The starting design is a helical minibinder of 71 residues that lies across strands, loops and a helix of its target, a DUF2442 domain-containing protein from Cyanophyceae. The structures and binding changes described here all come from a model's prediction of each interface, not from measurement.

Target sequence: MVGLPDNGQFLEQYQRAIAAAKQASATEPKAVVASYDAASHLIVIRLNSGAVFSFSPDITQGLAGASAEDLAAVEITPSGAGLHWKELDADFSVPGLLGGRFGTRAWMIKLQEQWAGQQAS

Starting design: MKKVETPEEAKKIVEKIRKRSPGPSPYVENAEKGDVLAIQDLAFIVYKALAKEYDVTYEQILKLLRKIYLN

Predicted starting complex, target first:
């Protein structure tokens, strides 16, 4: 890249990319409501499709052991594709959660080994 | 007290997100590919982390990340 575009050309290109990305992603799963249900101890996510997805904080890296108050402070990212817990510095993608990814690879390997060990006993 | 643009602190937070993001690291990896919605989401996360200590706005962080990933 030979010099930086600095004004109208870059801004217009960026704005067109935003509009195109929003249109292309309109049918992708997005969170529209996110909450923590203390009675069931579940994070509950309503998707733009109308489907509801829930999962346990106890299997989720950064959420395990957190207080109900901190779990309830979940926020949806601007695109709707992510979740953020501000007091826990925890963030997850909606597609990742739907695919069963509740932490880093190391976290998931540890979790899966615990599942296998529990079944063996 | 003053609004502080801290590019080095923003970069540190981005690297922490890359190392700690679960599953696919969708924010940092997708931002590196120029995914403008991922850049918005990453800026939100970085902003929330920096706003704990600094007087910054989401728009300031978003502008910083756009220069990093769309240049």
């Amino acid at each position: 890249m030979v010099g930086l575009p600095d004004n109208g050309q870059f801004l217009e290109q960026y704005q067109r990319a935003i509009a195109a990305a929003k249109q292309a992603s309109a049918t992708e799963p997005k969170a529209v409501v996110a909450s923590y249900d203390a009675a069931s101890h579940l994070i509950v996510i309503r998707l733009n499709s109308g489907a509801v997805f829930s999962f346990s904080p106890d299997i989720t890296q950064g959420l395990a052991g957190a207080s109900a108050e901190d779990l309830a402070a979940v926020e949806i990212t601007p695109s709707g594709a992510g979740l953020h817990w501000k007091e826990l510095d925890a963030d997850f993608s909606v597609p990742g959660l739907l695919g069963g990814r509740f932490g880093t690879r190391a976290w998931m390997i540890k979790l899966q080994e615990q599942w296998a060990g529990q079944q063996a006993s | 007290m003053k609004k502080v643009e801290t590019p080095e602190e923003a970069k540190k937070i981005v690297e922490k997100i890359r190392k700690r993001s679960p599953g696919p690291s969708p924010y940092v990896e997708n931002a590196e590919k120029g995914d403008v919605l991922a850049i918005q989401d990453l800026a939100f996360i970085v902003y929330k982390a920096l706003a704990k200590e600094y007087d910054v706005t989401y728009e300031q962080i978003l502008k910083l990340l756009r220069k990093i990933y769309l240049n």

The binder's third helix runs through the middle of the site. Its V36 and L37 lean on the target helix between Y14 and K22, its D41 hydrogen bonds to target T77 and S79, and its F44 covers target P78 and H84. Further along, binder K48 and K52 pair with target E75 and D89. To one side, binder residues 20 to 27 meet the target around D89 to S93 and G103. To the other, binder R66 and L70 reach target Y14.

The first variant is Y27F, in the binder's second helix, where the tyrosine rests on target G82 and hydrogen bonds to the backbone of F92. The predicted effect on binding is strongly favorable. The phenylalanine gives up the hydrogen bond but lies against target G82, D91, F92 and S93. Probably the ring settles onto the strand more fully without a hydroxyl to accommodate. This variant becomes the current lead.

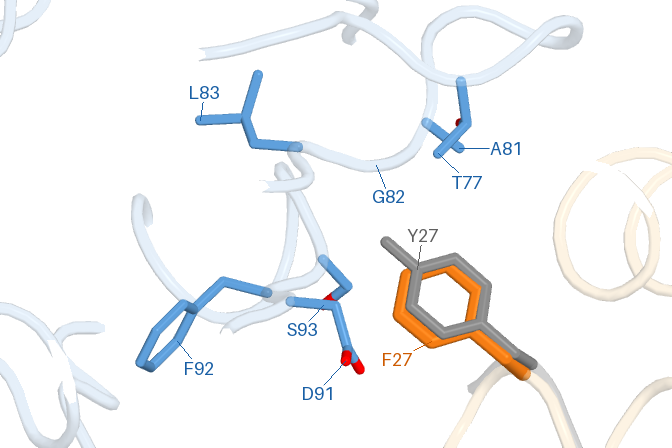
Y27F beside target G82, D91, F92 and S93, with the old side chain in gray, the new one in orange and target residues in blue. Each close-up shows one of several predicted models, with close polar atoms joined by dashes; some don't hold up in repeat predictions, and the text doesn't count them.

F44A removes a ring from the third helix that spans target E75, T77, P78 and H84. This substitution is expected to lower affinity sharply. Alanine reaches only target P78, and a methyl group presumably leaves most of that surface uncovered. The current lead keeps F44.

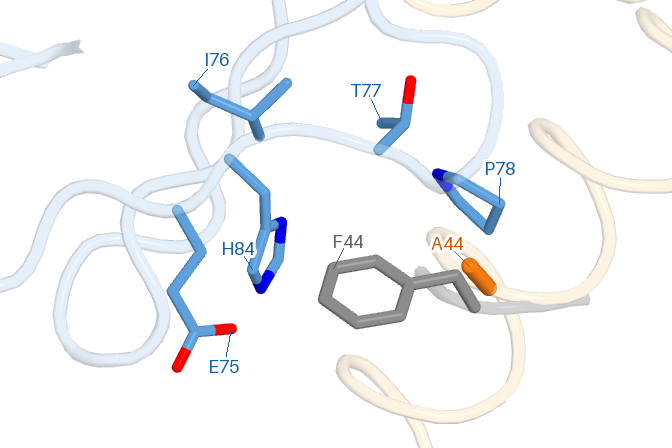
F44A with target E75, T77, P78 and H84.

A turn away, D41R replaces the aspartate that hydrogen bonds to the side chains of target T77 and S79 and to the S79 backbone. In the model, it badly impairs binding. The variant has no reliable placement on the target, so there are no new contacts to read. A short carboxylate can accept bonds from hydroxyls and a backbone amide at once, a job that a long, positive donor is unlikely to do. D41 stays.

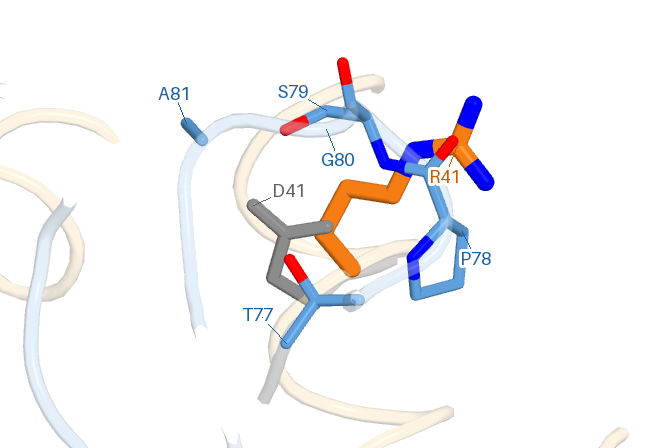
D41R, laid onto the earlier design's pose, with target T77, P78 and S79.

L37Q puts an amide near the start of the third helix, where leucine sits against target A21 and K22. Relative to the current lead, predicted affinity decreases. The glutamine finds a hydrogen bond to target K30 and touches S79, but neighboring binder V36 loses its hold on target Y14, A17 and I18. The polar contact seems a poor exchange for nonpolar packing along the target helix, and the leucine is retained.

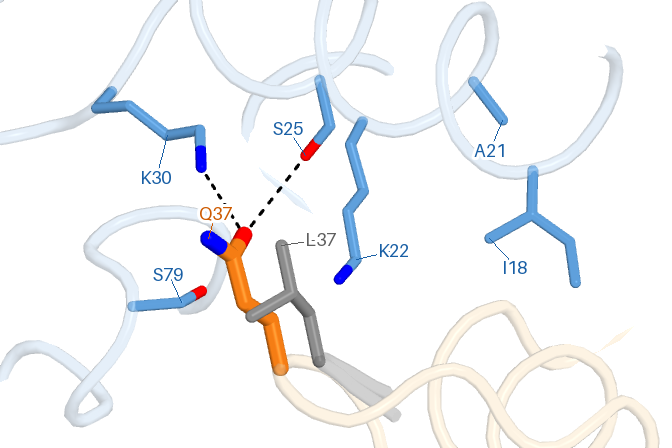
L37Q among target A21, K22, K30 and S79.

The next variant combines S21E, F27L and V36S. The loop serine only grazes target D91 and T104, the phenylalanine covers target G82 and D91 to S93, and the valine meets target Y14, A17 and I18. Its computed affinity comes out far behind the current lead, and it is set aside. The model cannot place it with confidence. An acid near target D91, a lost ring and a polar group against the target helix could each do harm, but their effects cannot be separated.

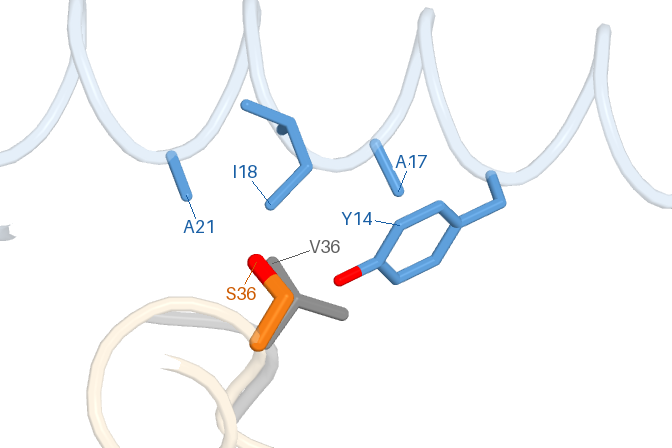
V36S, laid onto the earlier design's pose, with target Y14, A17, I18 and A21.

F44S returns to the binder ring that lies over target E75, T77, P78 and H84. The prediction for binding is strongly unfavorable. Serine, like alanine, touches only target P78. Contacts also rearrange elsewhere, with binder R20 letting go of target D89 and D91. Since a small polar residue and a small nonpolar one both fare so poorly, the missing ring is the likely cause. The current lead is unchanged.

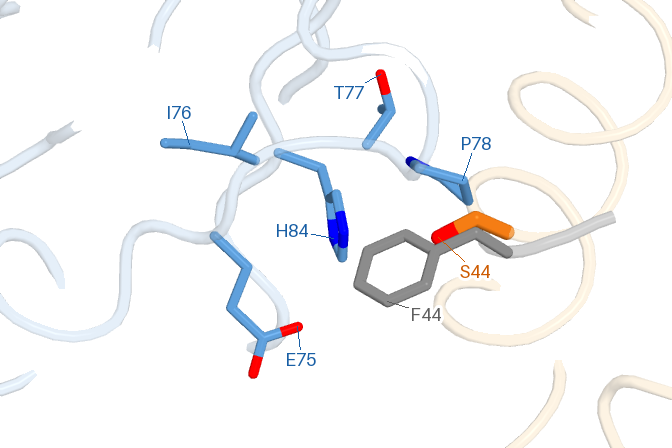
F44S with target E75, T77, P78 and H84.

S21N, A51E and R66L are then made together. Binder S21 brushes target D91 and T104, binder A51 in the third helix has no consistent partner, and binder R66 in the fourth lies against target Y14. The combination is expected to raise affinity. The asparagine now rests on target T104, the glutamate forms a salt bridge with target K86, and the leucine contacts target F10 as well as Y14. A new charge pair and a nonpolar partner for two aromatic rings are both plausible gains, though this variant cannot apportion the credit. All three substitutions pass into the current lead.

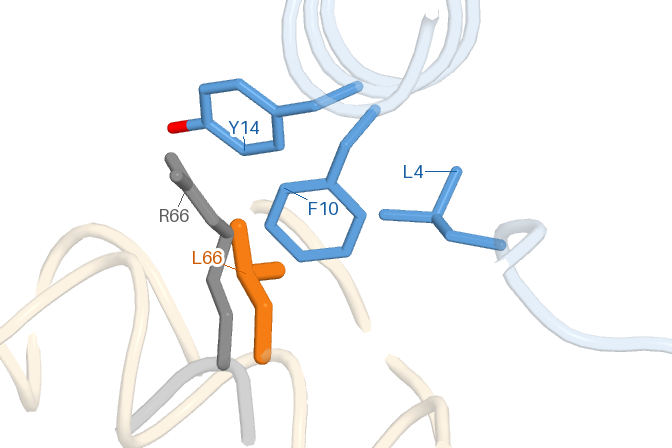
R66L near target L4, F10 and Y14.

F27H changes the second-helix ring, which now sits on target A81, G82, F92 and S93. It severely weakens modelled binding. Histidine makes only glancing contact with target G82. Taken with the tyrosine result, this suggests that being aromatic is not enough and that the patch prefers a wholly nonpolar ring. F27 is kept.

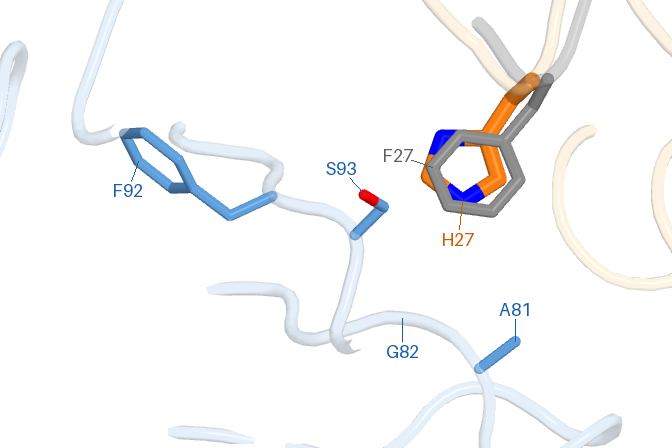
F27H with target A81, G82, F92 and S93.

L66I swaps the leucine against target F10 and Y14 for its isomer. With the current lead as reference, predicted affinity is essentially maintained. Isoleucine reaches both of the same rings, so this spot appears to tolerate a change in branching while the side chain stays hydrophobic. With no clear gain, the current lead keeps leucine.

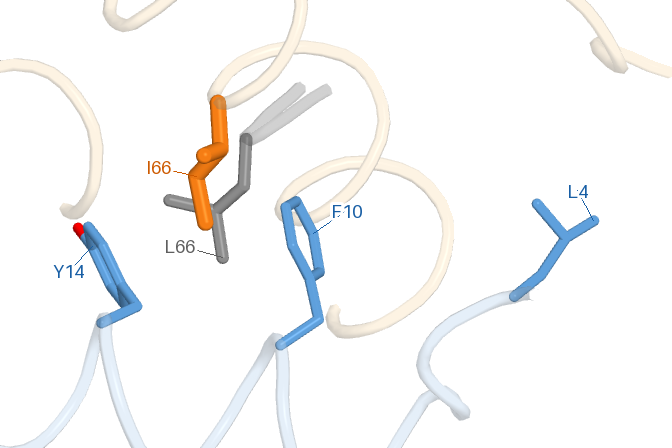
L66I near target L4, F10 and Y14.

E51I replaces the glutamate that lies alongside target K86 and pairs with its charge. This variant comes out behind the current lead in computed affinity. Isoleucine makes no lasting contact with the target, and new polar contacts from binder R20 and N21 to target D91 apparently do not compensate. The result supports a useful role for the salt bridge, and E51 remains.

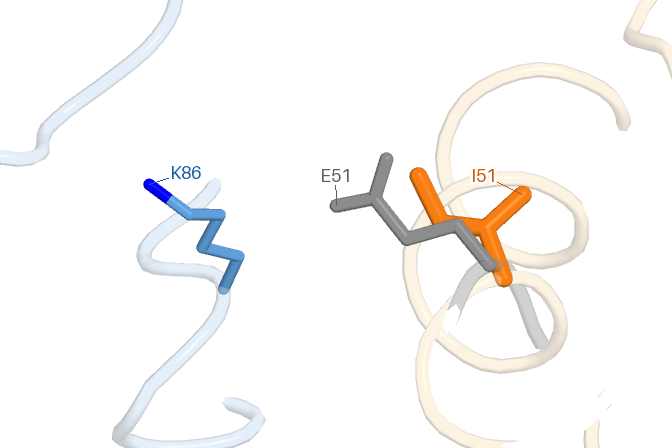
E51I beside target K86.

Another variant carries F27M, L62F and L70Y. Beforehand, the phenylalanine covers target A81, G82, F92 and S93, binder L62 in the fourth helix touches target Y14, and binder L70 near the chain's end has no stable contact. The predicted effect on binding is unfavorable. The binder shifts on the target, with the new phenylalanine reaching target Y14 and I18 and the tyrosine meeting target Q13 and A17, while methionine only skims target T77, G82 and D91. Losing the ring at position 27 may outweigh the added helix contacts, but the two bulkier residues could also be moving the binder. None of the three is carried forward.

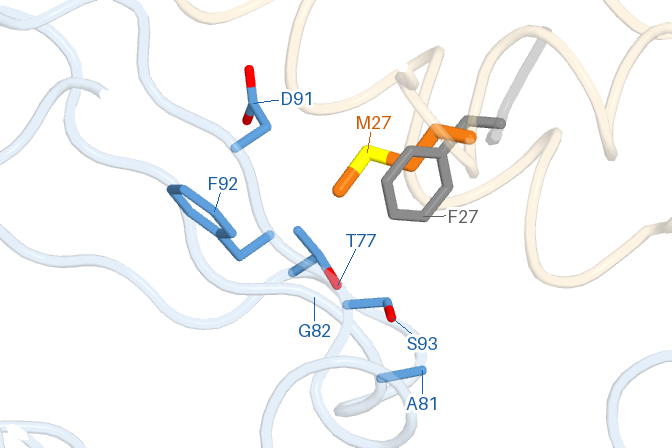
F27M among target T77, G82, D91 and F92.

L66E puts a charge in place of the leucine that rests on target F10 and Y14. It is expected to lower affinity by a wide margin. Glutamate still touches target Y14 and even hydrogen bonds to it, but loses F10. Given that isoleucine is tolerated, the likely problem is the cost of stripping water from a carboxylate beside aromatic rings, together with the lost packing. L66 stays.

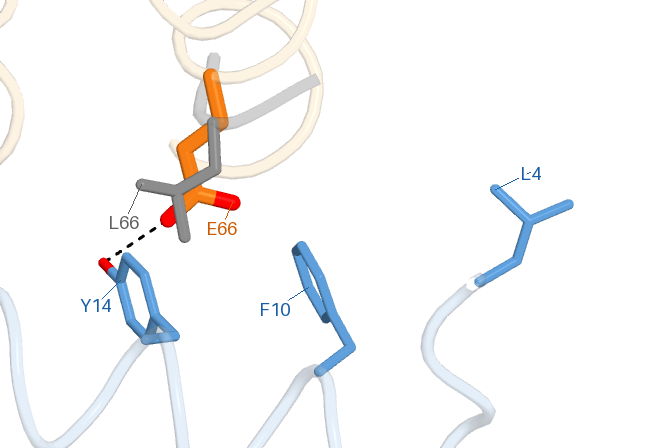
L66E near target L4, F10 and Y14.

D41Y revisits the aspartate hydrogen bonded to target T77 and S79. The substitution greatly impairs predicted binding, and no dependable bound arrangement emerges. Tyrosine has a hydroxyl, but at the far end of a large ring. As with arginine, the side chain is probably too big for this loop and unable to reproduce the carboxylate's bonds. The current lead holds on to D41.

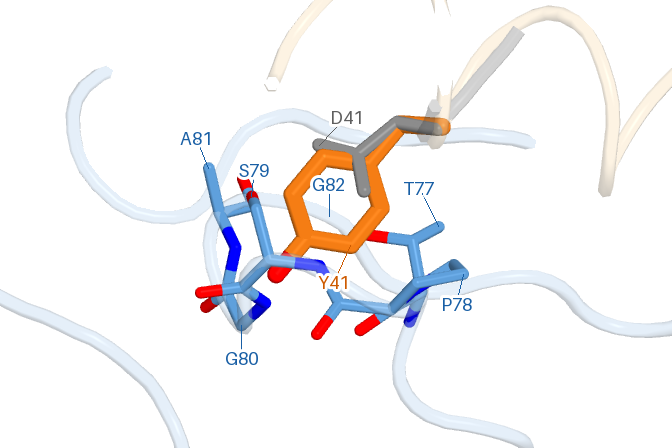
D41Y, laid onto the earlier design's pose, with target T77 to G82.

P24I alters a proline early in the second helix that makes only slight contact with target D91. Against the current lead, modelled affinity increases. Isoleucine sits more fully on target D91, and binder N21 gains contact with target D89 and A90, including a hydrogen bond to the D89 backbone. The larger side chain may fill a gap, and removing proline's constraint may let the preceding loop settle along the strand. This variant becomes the current lead.

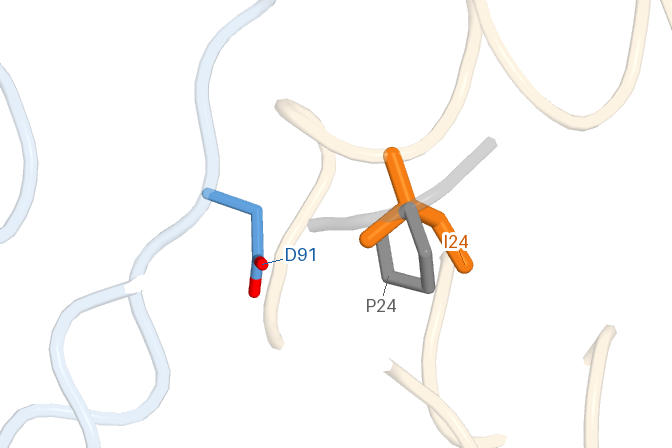
P24I beside target D91.

P22H changes the nearby binder proline that leans on target T104. Its predicted affinity comes out about even with the current lead. Histidine keeps the same contact, although binder N21 loses a hydrogen bond to the backbone of target D91. Either ring seems adequate at this edge of the site, and the proline is retained.

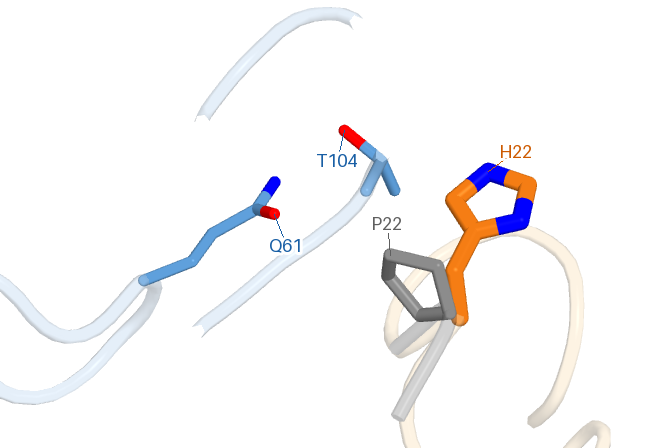
P22H with target Q61 and T104.

Q40M replaces a third-helix glutamine that hydrogen bonds to target Y14 and lies against I18 and P78. There is no appreciable effect on predicted binding. Methionine loses the hydrogen bond, keeps target I18 and P78, and adds S79, while binder V36 and L37 give up a little contact with the target helix. Packing by a side chain of similar length may make up for the bond. The substitution is not carried forward.

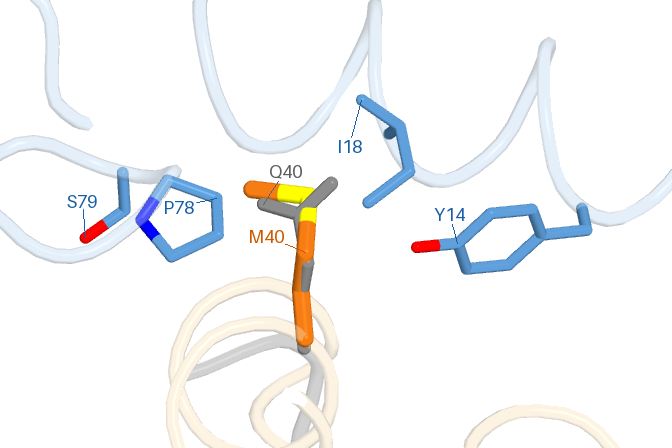
Q40M among target Y14, I18, P78 and S79.

The best design overall is the P24I variant, which also carries S21N, Y27F, A51E and R66L. It is predicted to bind far better than the starting design, and its interface is modelled with confidence.

Final design: MKKVETPEEAKKIVEKIRKRNPGISPFVENAEKGDVLAIQDLAFIVYKALEKEYDVTYEQILKLLLKIYLN

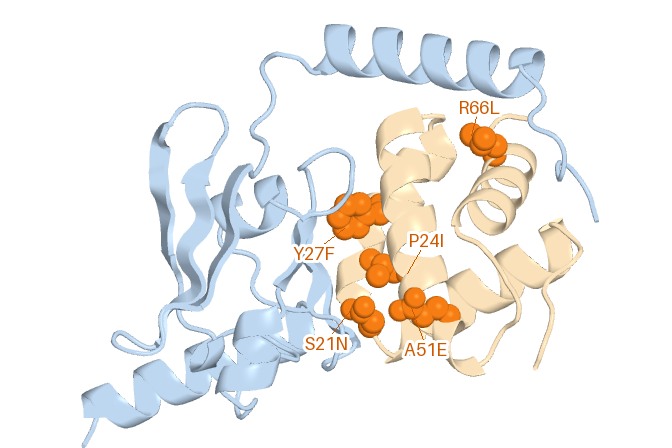
The whole final complex, with the target in pale blue, the binder in pale orange and the side chains that differ from the start as orange spheres.

For this target, the predictions favor a binder built around F27, D41 and F44. Position 27 wants a nonpolar ring to lie over target A81, G82, F92 and S93. Position 41 wants a short hydrogen bond acceptor for target T77 and S79, and position 44 a broad ring across target E75, T77, P78 and H84. The target helix favors hydrophobic partners, with leucine at binder position 37, beside V36, and leucine or isoleucine at 66 against target F10 and Y14. Toward the edges, the predictions favor isoleucine over proline at binder position 24 and a glutamate at 51 to pair with target K86, while binder positions 22 and 40 each accept the alternative tried. They argue against polar rings at 27, bulky residues at 41, small ones at 44, and trading hydrophobic packing for a hydrogen bond at 37 or 66.